# Mutating a minibinder against CheA

The target is chemotaxis protein CheA from Aquisphaera, possibly a single domain of it.

Target sequence: MAVSDANSDMFREMFFEEARELLETLDSGLSGDGPPGDSPKRWDPVYRAAHSLKGAAAMVGLAGISQQALAMEKALGQLRTGAAAWGAEISQSLGGQRARLVELIDDEEKRFRAP

Starting binder: RRRRRERRRRRGRRRGERERREALRLFVEFFEVLFGTAYDEDYIERAILEVVDNDLDDDEIVEIFGPPVSDDPEDARDYVVLFVRMLQKFLRR

In silico complex, binder last:
Amino acid sequence: MAVSDANSDMFREMFFEEARELLETLDSGLSGDGPPGDSPKRWDPVYRAAHSLKGAAAMVGLAGISQQALAMEKALGQLRTGAAAWGAEISQSLGGQRARLVELIDDEEKRFRAP
Amino acid sequence: RRRRRERRRRRGRRRGERERREALRLFVEFFEVLFGTAYDEDYIERAILEVVDNDLDDDEIVEIFGPPVSDDPEDARDYVVLFVRMLQKFLRR
């Protein structure tokens, strides 16, 4: 029996519960004018949520989700350092990335819980 | 062996010792791959019980598992805390 099958059952259940919380943080942070505050550091909690989602997805072998979270982490990293500023183009891009991430996670969760 | 006496603990406590041991073993294997650090299974089992029975902050969790050997200690700390919190939630269900 492969180790990945045992990991799939236990850690995937753990992942989907954690992913729900992390997605809420991403959704809240990407709403409107972004997170509260007036410096690039205001993006730290949103950046860390993407960072955590990348790691958790990798831990449970969900490479597609991890890759999408990595893409968001990189974009949020630019906001966090001040290399990019929040605006229409970045908001639209991150909004699309979040939507794709939600779709990937929903698809995997449906597959995990299917009879 | 105590199926009738466990009626008050139908959820997370129904995860028997075998499931806990399996979760612990998988966690240790993944953690060693991620950080390249070998942990003693008896120590990790005691550490998991400590986390499950208490509401520890991030510093306390890192202290229990020890500092990871890493060139990026903040990143390693983030994942130690993440994985312990995920396991804690799983074991409490």
């Amino acid at each position: 029996m492969a180790v990945s099958d045992a990991n799939s059952d236990m850690f995937r259940e753990m992942f989907f519960e954690e992913a729900r919380e992390l997605l809420e943080t991403l959704d809240s942070g990407l709403s409107g004018d972004g997170p509260p505050g007036d410096s690039p550091k205001r993006w730290d909690p949103v950046y860390r949520a993407a960072h955590s989602l990348k790691g958790a997805a990798a831990m449970v072998g969900l490479a597609g989700i991890s890759q999408q979270a990595l893409a968001m982490e990189k974009a949020l990293g630019q906001l966090r350092t001040g290399a990019a500023a929040w605006g229409a183009e970045i908001s639209q891009s991150l909004g699309g990335q979040r939507a794709r991430l939600v779709e990937l996670i929903d698809d995997e969760e449906k597959r995990f819980r299917a009879p | 062996r105590r199926r009738r006496r466990e009626r008050r603990r139908r959820r997370g406590r129904r995860r028997g010792e075998r499931e806990r041991r399996e979760a612990l073993r998988l966690f240790v294997e993944f953690f060693e791959v991620l950080f390249g650090t070998a942990y003693d299974e008896d120590y990790i089992e005691r550490a998991i019980l400590e986390v499950v029975d208490n509401d520890l902050d991030d510093d306390e969790i890192v202290e229990i598992f020890g500092p990871p050997v890493s060139d990026d200690p903040e990143d390693a700390r983030d994942y130690v805390v993440l994985f312990v919190r995920m396991l804690q939630k799983f074991l409490r269900r």

All structures and binding outcomes here are computational predictions, and none has been measured.

## Helix 1, helix 4 and the tail

The first variant mutates binder alanine 23 to valine, and it is predicted to bind about as well as the start. Ala23, in helix 1, only grazes target Met10 and Phe11, while the larger valine rests against Met10. Elsewhere, binder Tyr79 gains a hydrogen bond to target Lys54, and binder Met86 loses contact with target Met59. These changes may cancel, and the start remains the incumbent.

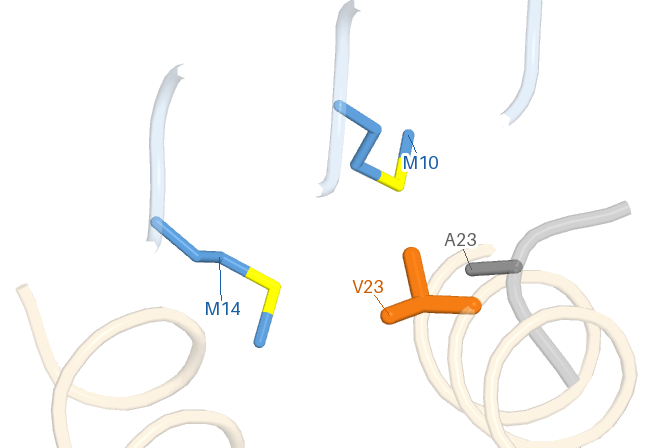
Alanine 23 to valine near target Met10 and Met14, with the old side chain gray, the new one orange and target residues blue. Only one of the repeated predictions is pictured each time, with dashes for its possible hydrogen bonds; the description keeps to bonds found in a majority of the models.

Together, phenylalanine 30 to methionine, phenylalanine 83 to methionine and lysine 89 to glutamate push predicted binding downward. In the incumbent, the rings at 30 (helix 1) and 83 (helix 4) lie against target Met59, and binder Lys89 forms salt bridges with target Glu18 and Glu21. The variant has no reliable modelled pose. Charge repulsion and lost aromatic packing are plausible causes, but they cannot be separated.

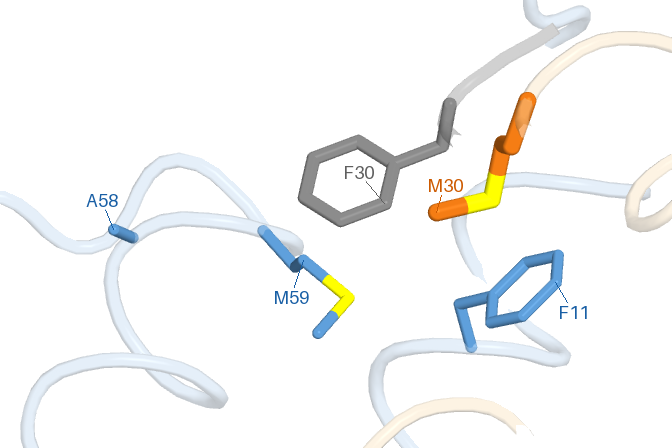
Phenylalanine 30 to methionine, with target Phe11, Ala58 and Met59.

Evaluated alone, lysine 89 to glycine hurts predicted binding. Again the binder cannot be placed with confidence. Glycine offers no positive charge to target Glu18 and Glu21 and may also loosen helix 4, so either effect could explain the loss. Lys89 stays.

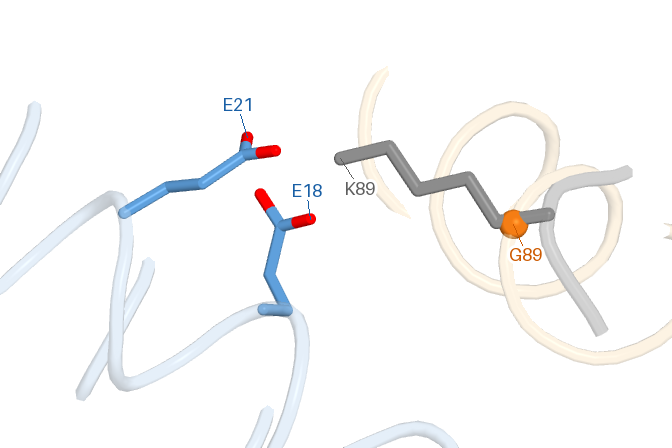
Lysine 89 to glycine, laid onto the earlier design's pose, with target Glu18 and Glu21.

Arginine 93 to asparagine, placed in the incumbent, leaves modelled binding where it was. Arg93, at the binder's tail, pairs with target Glu17, whereas asparagine finds no lasting partner. This salt bridge appears dispensable, perhaps because a chain end is mobile and well solvated. The mutation is not kept.

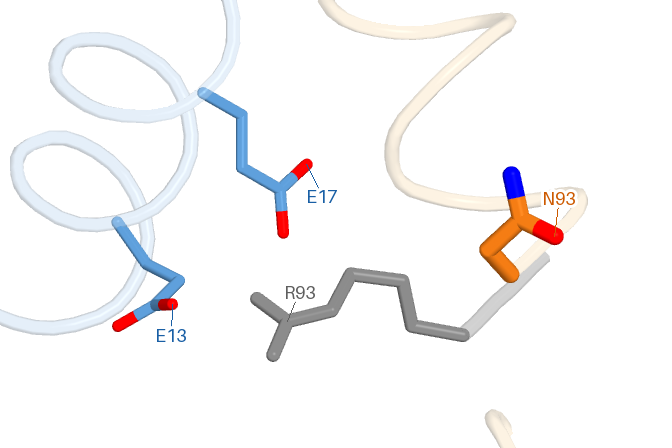
Arginine 93 to asparagine, with target Glu13 and Glu17.

## Along helix 1

For leucine 26 to alanine, the model expects binding to rise. Alanine still sits against target Asn7 and Phe11, as leucine does, and binder Phe30 gains contact with target Val3. A smaller side chain may let helix 1 settle more comfortably against the target. This variant becomes the incumbent.

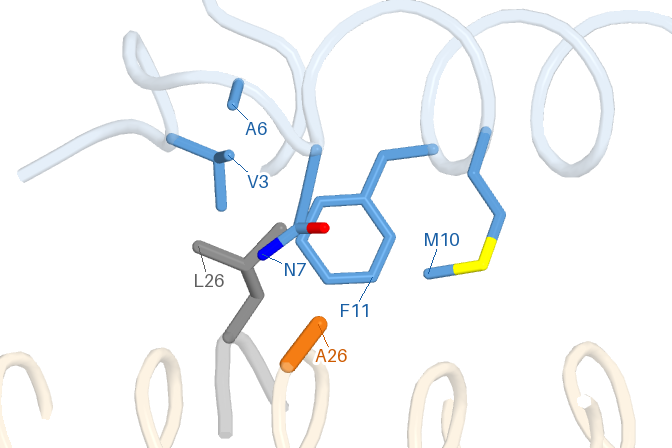
Leucine 26 to alanine, with target Val3, Ala6, Asn7, Met10 and Phe11.

The glutamate 6 to leucine variant is predicted to bind about the same. Neither side chain, early in helix 1, keeps contact with the target, which likely explains why trading a charge for a hydrophobic group matters so little. Glu6 stays.

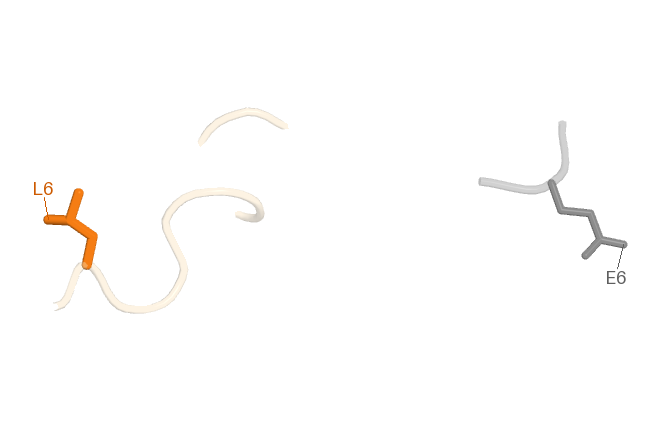
Glutamate 6 to leucine, with the old binder laid onto the new pose and no target residue near enough to draw.

Glutamate 29 to valine moves predicted binding essentially nowhere. Glutamate brushes target Asn7, and valine brushes target Ala2 instead. Binder Val33 and Phe83 lose their respective contacts with target Met1 and Gly55 at no evident cost. The incumbent stands.

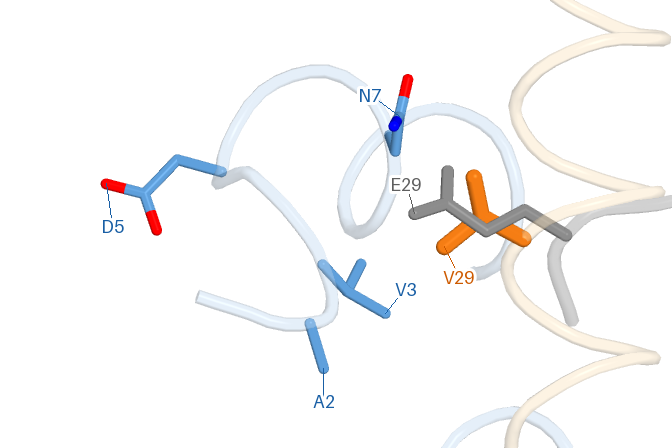
Glutamate 29 to valine, with target Ala2, Val3, Asp5 and Asn7.

## Facing the target from Asn7 to Met14

Evaluated together, glutamate 22 to asparagine, leucine 87 to phenylalanine and phenylalanine 90 to tyrosine help predicted binding. Binder position 22 has no persistent contact before or after. In helix 4, Phe87 presses against target Met14, which leucine hardly reaches, and Tyr90 preserves the old ring's contacts with target Met10 and Met14. Binder Leu34 gains contact with target Met59, while binder Ala23 loses target Met10.

Aromatic rings pack well against methionine's flexible, polarizable side chain, so Phe87 is a plausible contributor, though its effect is not isolated. All three mutations enter the incumbent.

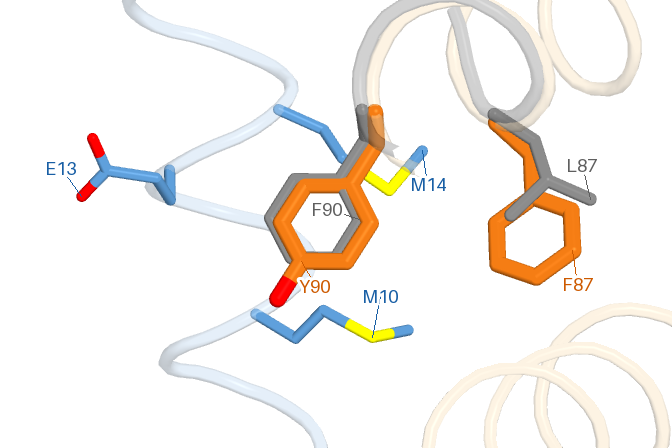
Phenylalanine 90 to tyrosine and leucine 87 to phenylalanine, with target Met10, Glu13 and Met14.

Alanine 26 to phenylalanine, placed in this incumbent, shifts modelled binding sharply downward. Both residues touch target Asn7, so the contacts alone do not explain the drop. Since alanine also outperforms leucine, the likely reading is that this position has little room. Ala26 stays.

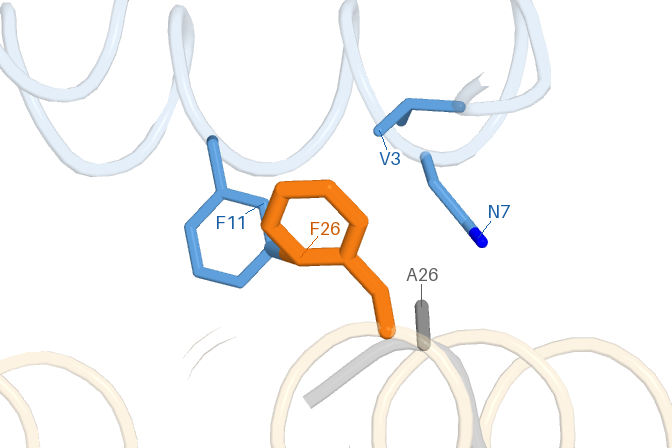
Alanine 26 to phenylalanine, with the old binder laid onto the new pose, beside target Val3, Asn7 and Phe11.

## Around target Met59 and His51

For phenylalanine 30 to histidine, binding is expected to rise. Phenylalanine lies against target Val3, Phe11 and Met59. Histidine keeps the Phe11 packing and forms a hydrogen bond to the backbone of Met59. Its smaller, polar ring may suit a spot where a hydrophobic surface adjoins an accessible backbone group. Binder Arg93 loses its salt bridge to target Glu17, consistent with that pair being dispensable. His30 is carried forward.

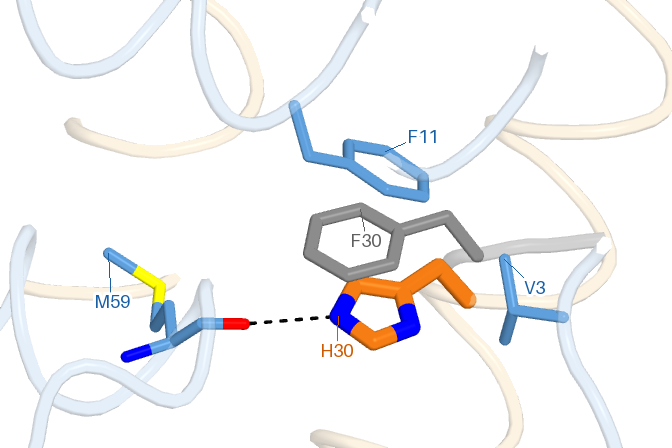
Phenylalanine 30 to histidine, with target Val3, Phe11 and Met59.

The variant combining phenylalanine 27 to tyrosine, leucine 34 to histidine and phenylalanine 87 to leucine is predicted to bind far worse. Binder position 27 trades a glancing contact with target Met10 for one with Phe11. His34 only skims target Ala58 and Met59, where leucine packs against Met59, and Leu87 keeps target Met14 but gives up Met10.

Binder Tyr79 also loses its hydrogen bonds to target His51. New packing by binder Ala23 and Ala26, on target Met10 and Phe11 respectively, does not compensate, nor does a hydrogen bond from binder Glu29 to target Asn7. Poorer coverage of the methionines may contribute, but no single mutation can be blamed, and none is kept.

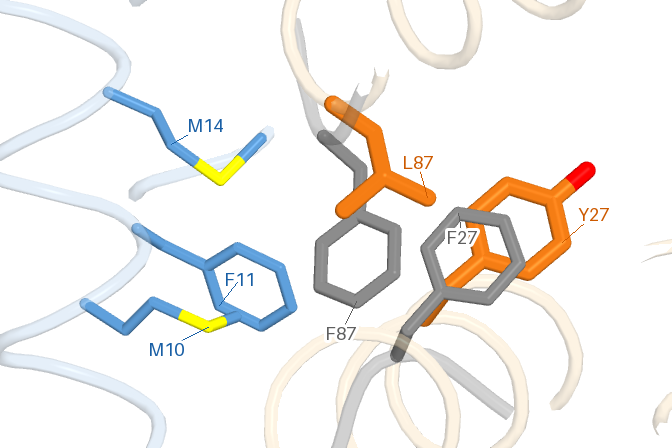
Phenylalanine 87 to leucine and phenylalanine 27 to tyrosine, with target Met10, Phe11 and Met14.

Aspartate 75 to asparagine pushes computed binding neither up nor down. Either residue, in helix 4, makes only slight contact with target His51 and Lys54, suggesting that the negative charge adds little. Asp75 stays.

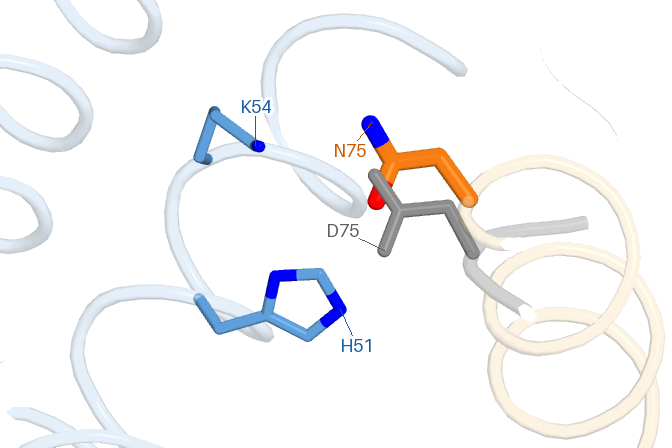
Aspartate 75 to asparagine, with target His51 and Lys54.

Evaluated on its own, leucine 34 to glutamine hurts predicted binding. Both side chains reach from helix 1 to target Met59, so the difference probably lies in the quality of the contact: a polar amide is costlier to bury against methionine than a hydrocarbon. Leu34 stays.

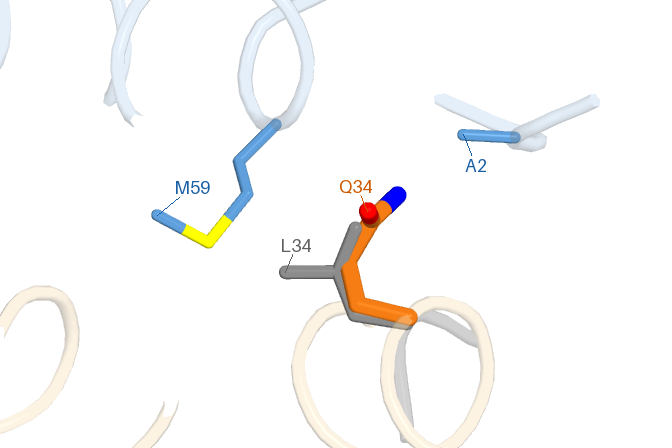
Leucine 34 to glutamine, with target Ala2 and Met59.

Aspartate 78 to glutamate, placed in helix 4 of the incumbent, leaves predicted binding about level. The longer acid preserves the hydrogen bond to target His51. Binder Asp75 gains a hydrogen bond to the same histidine and binder Val33 meets target Met1, without clear benefit. Asp78 stays.

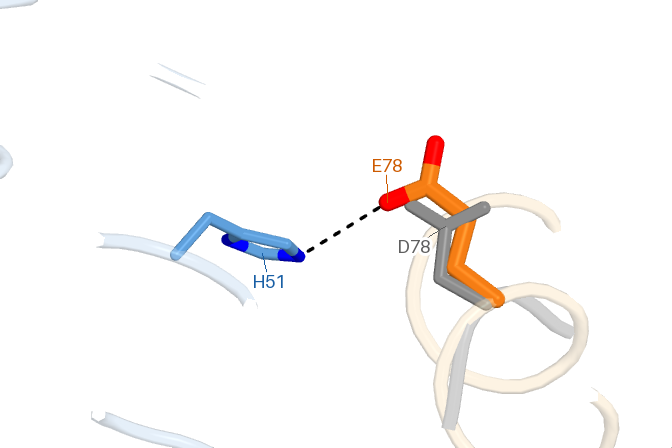
Aspartate 78 to glutamate, with target His51.

For phenylalanine 35 to glutamine, the model expects binding to fall steeply. Binder Phe35, in helix 1, scarcely reaches target Met59, and glutamine holds no target contact. So small a change at the interface does not explain the result, though the ring might support the binder's own fold. Phe35 stays.

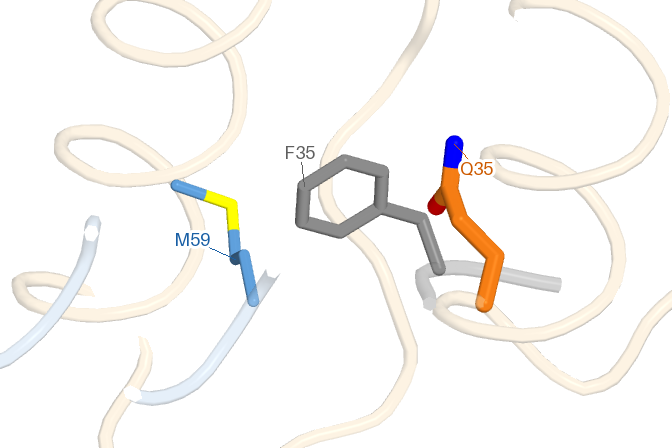
Phenylalanine 35 to glutamine, with target Met59.

## Binder Met86 and the wider interface

The variant with alanine 26 to arginine, phenylalanine 27 to tyrosine and methionine 86 to glutamine is predicted to bind far worse. In the incumbent, Ala26 meets target Asn7 and Met10, Phe27 grazes that same methionine, and Met86 nestles among target Met14, Glu18 and Ala56. No dependable pose emerges for the variant. Crowding at 26 and added polarity at 27 or 86 are all possible causes, and the set is dropped.

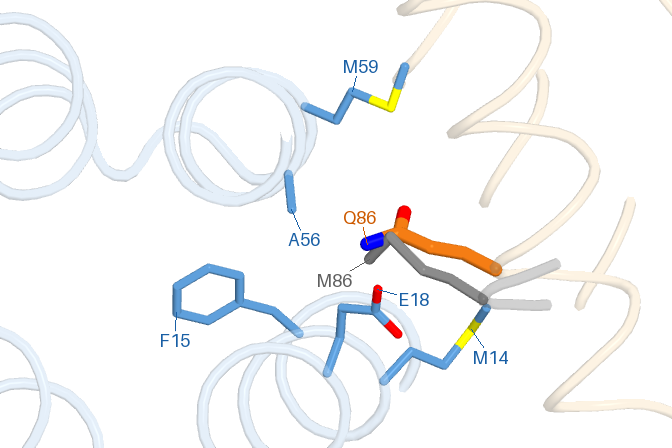
Methionine 86 to glutamine, with target Met14, Phe15, Glu18, Ala56 and Met59.

Aspartate 78 to asparagine, tyrosine 79 to phenylalanine and methionine 86 to glutamine together push predicted binding far downward. Binder Asp78 and Tyr79 hydrogen bond to target His51 in the incumbent, with the tyrosine also lying against target His51, Gly55 and Met59. The variant's pose is uncertain, but phenylalanine lacks the hydroxyl that tyrosine uses for hydrogen bonding. Gln86 is shared with the previous variant, making it a suspect without isolating it. The incumbent stands.

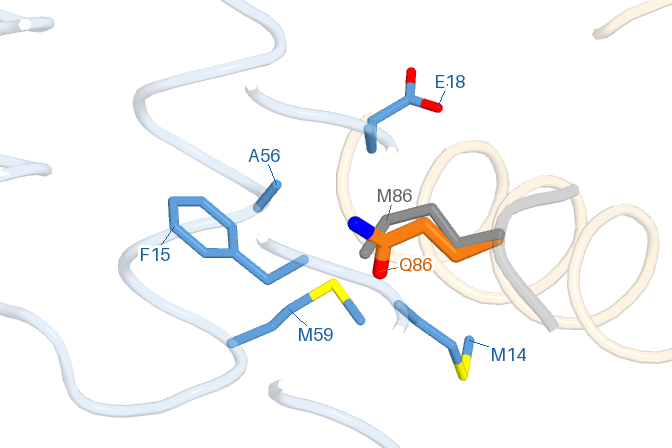
Methionine 86 to glutamine in this variant, with target Met14, Phe15, Glu18, Ala56 and Met59.

## The early turns of helix 1

Evaluated next, glycine 16 to threonine neither helps nor hurts predicted binding. Neither residue makes a stable contact with the target, so the added side chain apparently has nothing to engage. Gly16 stays.

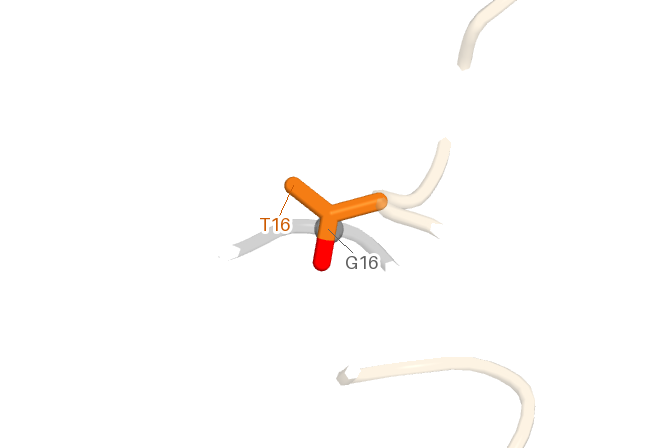
Glycine 16 to threonine, with no target residue near enough to draw.

Glutamate 6 to leucine, placed in the current incumbent, again leaves modelled binding where it was. The position still has no lasting target contact with either side chain, and the mutation is not kept.

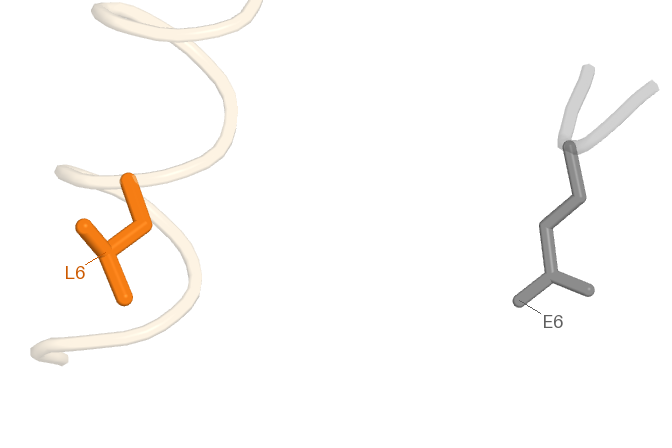
Glutamate 6 to leucine, with the old binder laid onto the new pose and no target residue within drawing range.

## The whole interface

The best design carries glutamate 22 to asparagine, leucine 26 to alanine, phenylalanine 30 to histidine, leucine 87 to phenylalanine and phenylalanine 90 to tyrosine. It is predicted to bind far better than the start, with a confidently modelled interface.

Final binder: RRRRRERRRRRGRRRGERERRNALRAFVEHFEVLFGTAYDEDYIERAILEVVDNDLDDDEIVEIFGPPVSDDPEDARDYVVLFVRMFQKYLRR

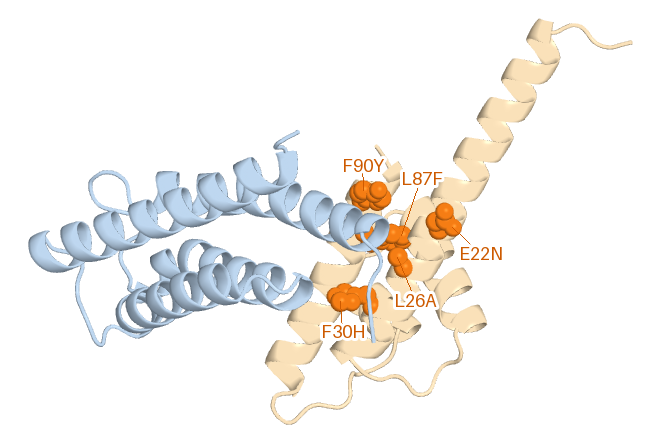
The final complex, with the target pale blue, the binder pale orange and side chains that differ from the start as orange spheres.

On binder helix 1, the predictions favor a small residue at 26, facing target Asn7 and Met10, and histidine at 30, which combines packing against target Phe11 with a hydrogen bond to the target's Met59 backbone. They also favor hydrophobic leucine at 34 and phenylalanine at 35, despite the latter's slight contact.

On helix 4, the favored design covers target Met10, Met14 and Met59 with hydrophobic and aromatic side chains: Leu82, Phe83, Met86, Phe87 and Tyr90. Binder Asp78 and Tyr79 hydrogen bond to target His51, and glutamate serves about equally at 78. Most of these helix 4 preferences rest on contacts or combined mutations, but binder Lys89, whose positive charge faces target Glu18 and Glu21, has support from a single mutation.

The predictions disfavor bulk at 26, glutamine at 34 or 35, loss of Lys89 and, less certainly, a polar residue at 86. The mutations tried at binder positions 6, 16, 23, 29, 75 and 93 make little predicted difference.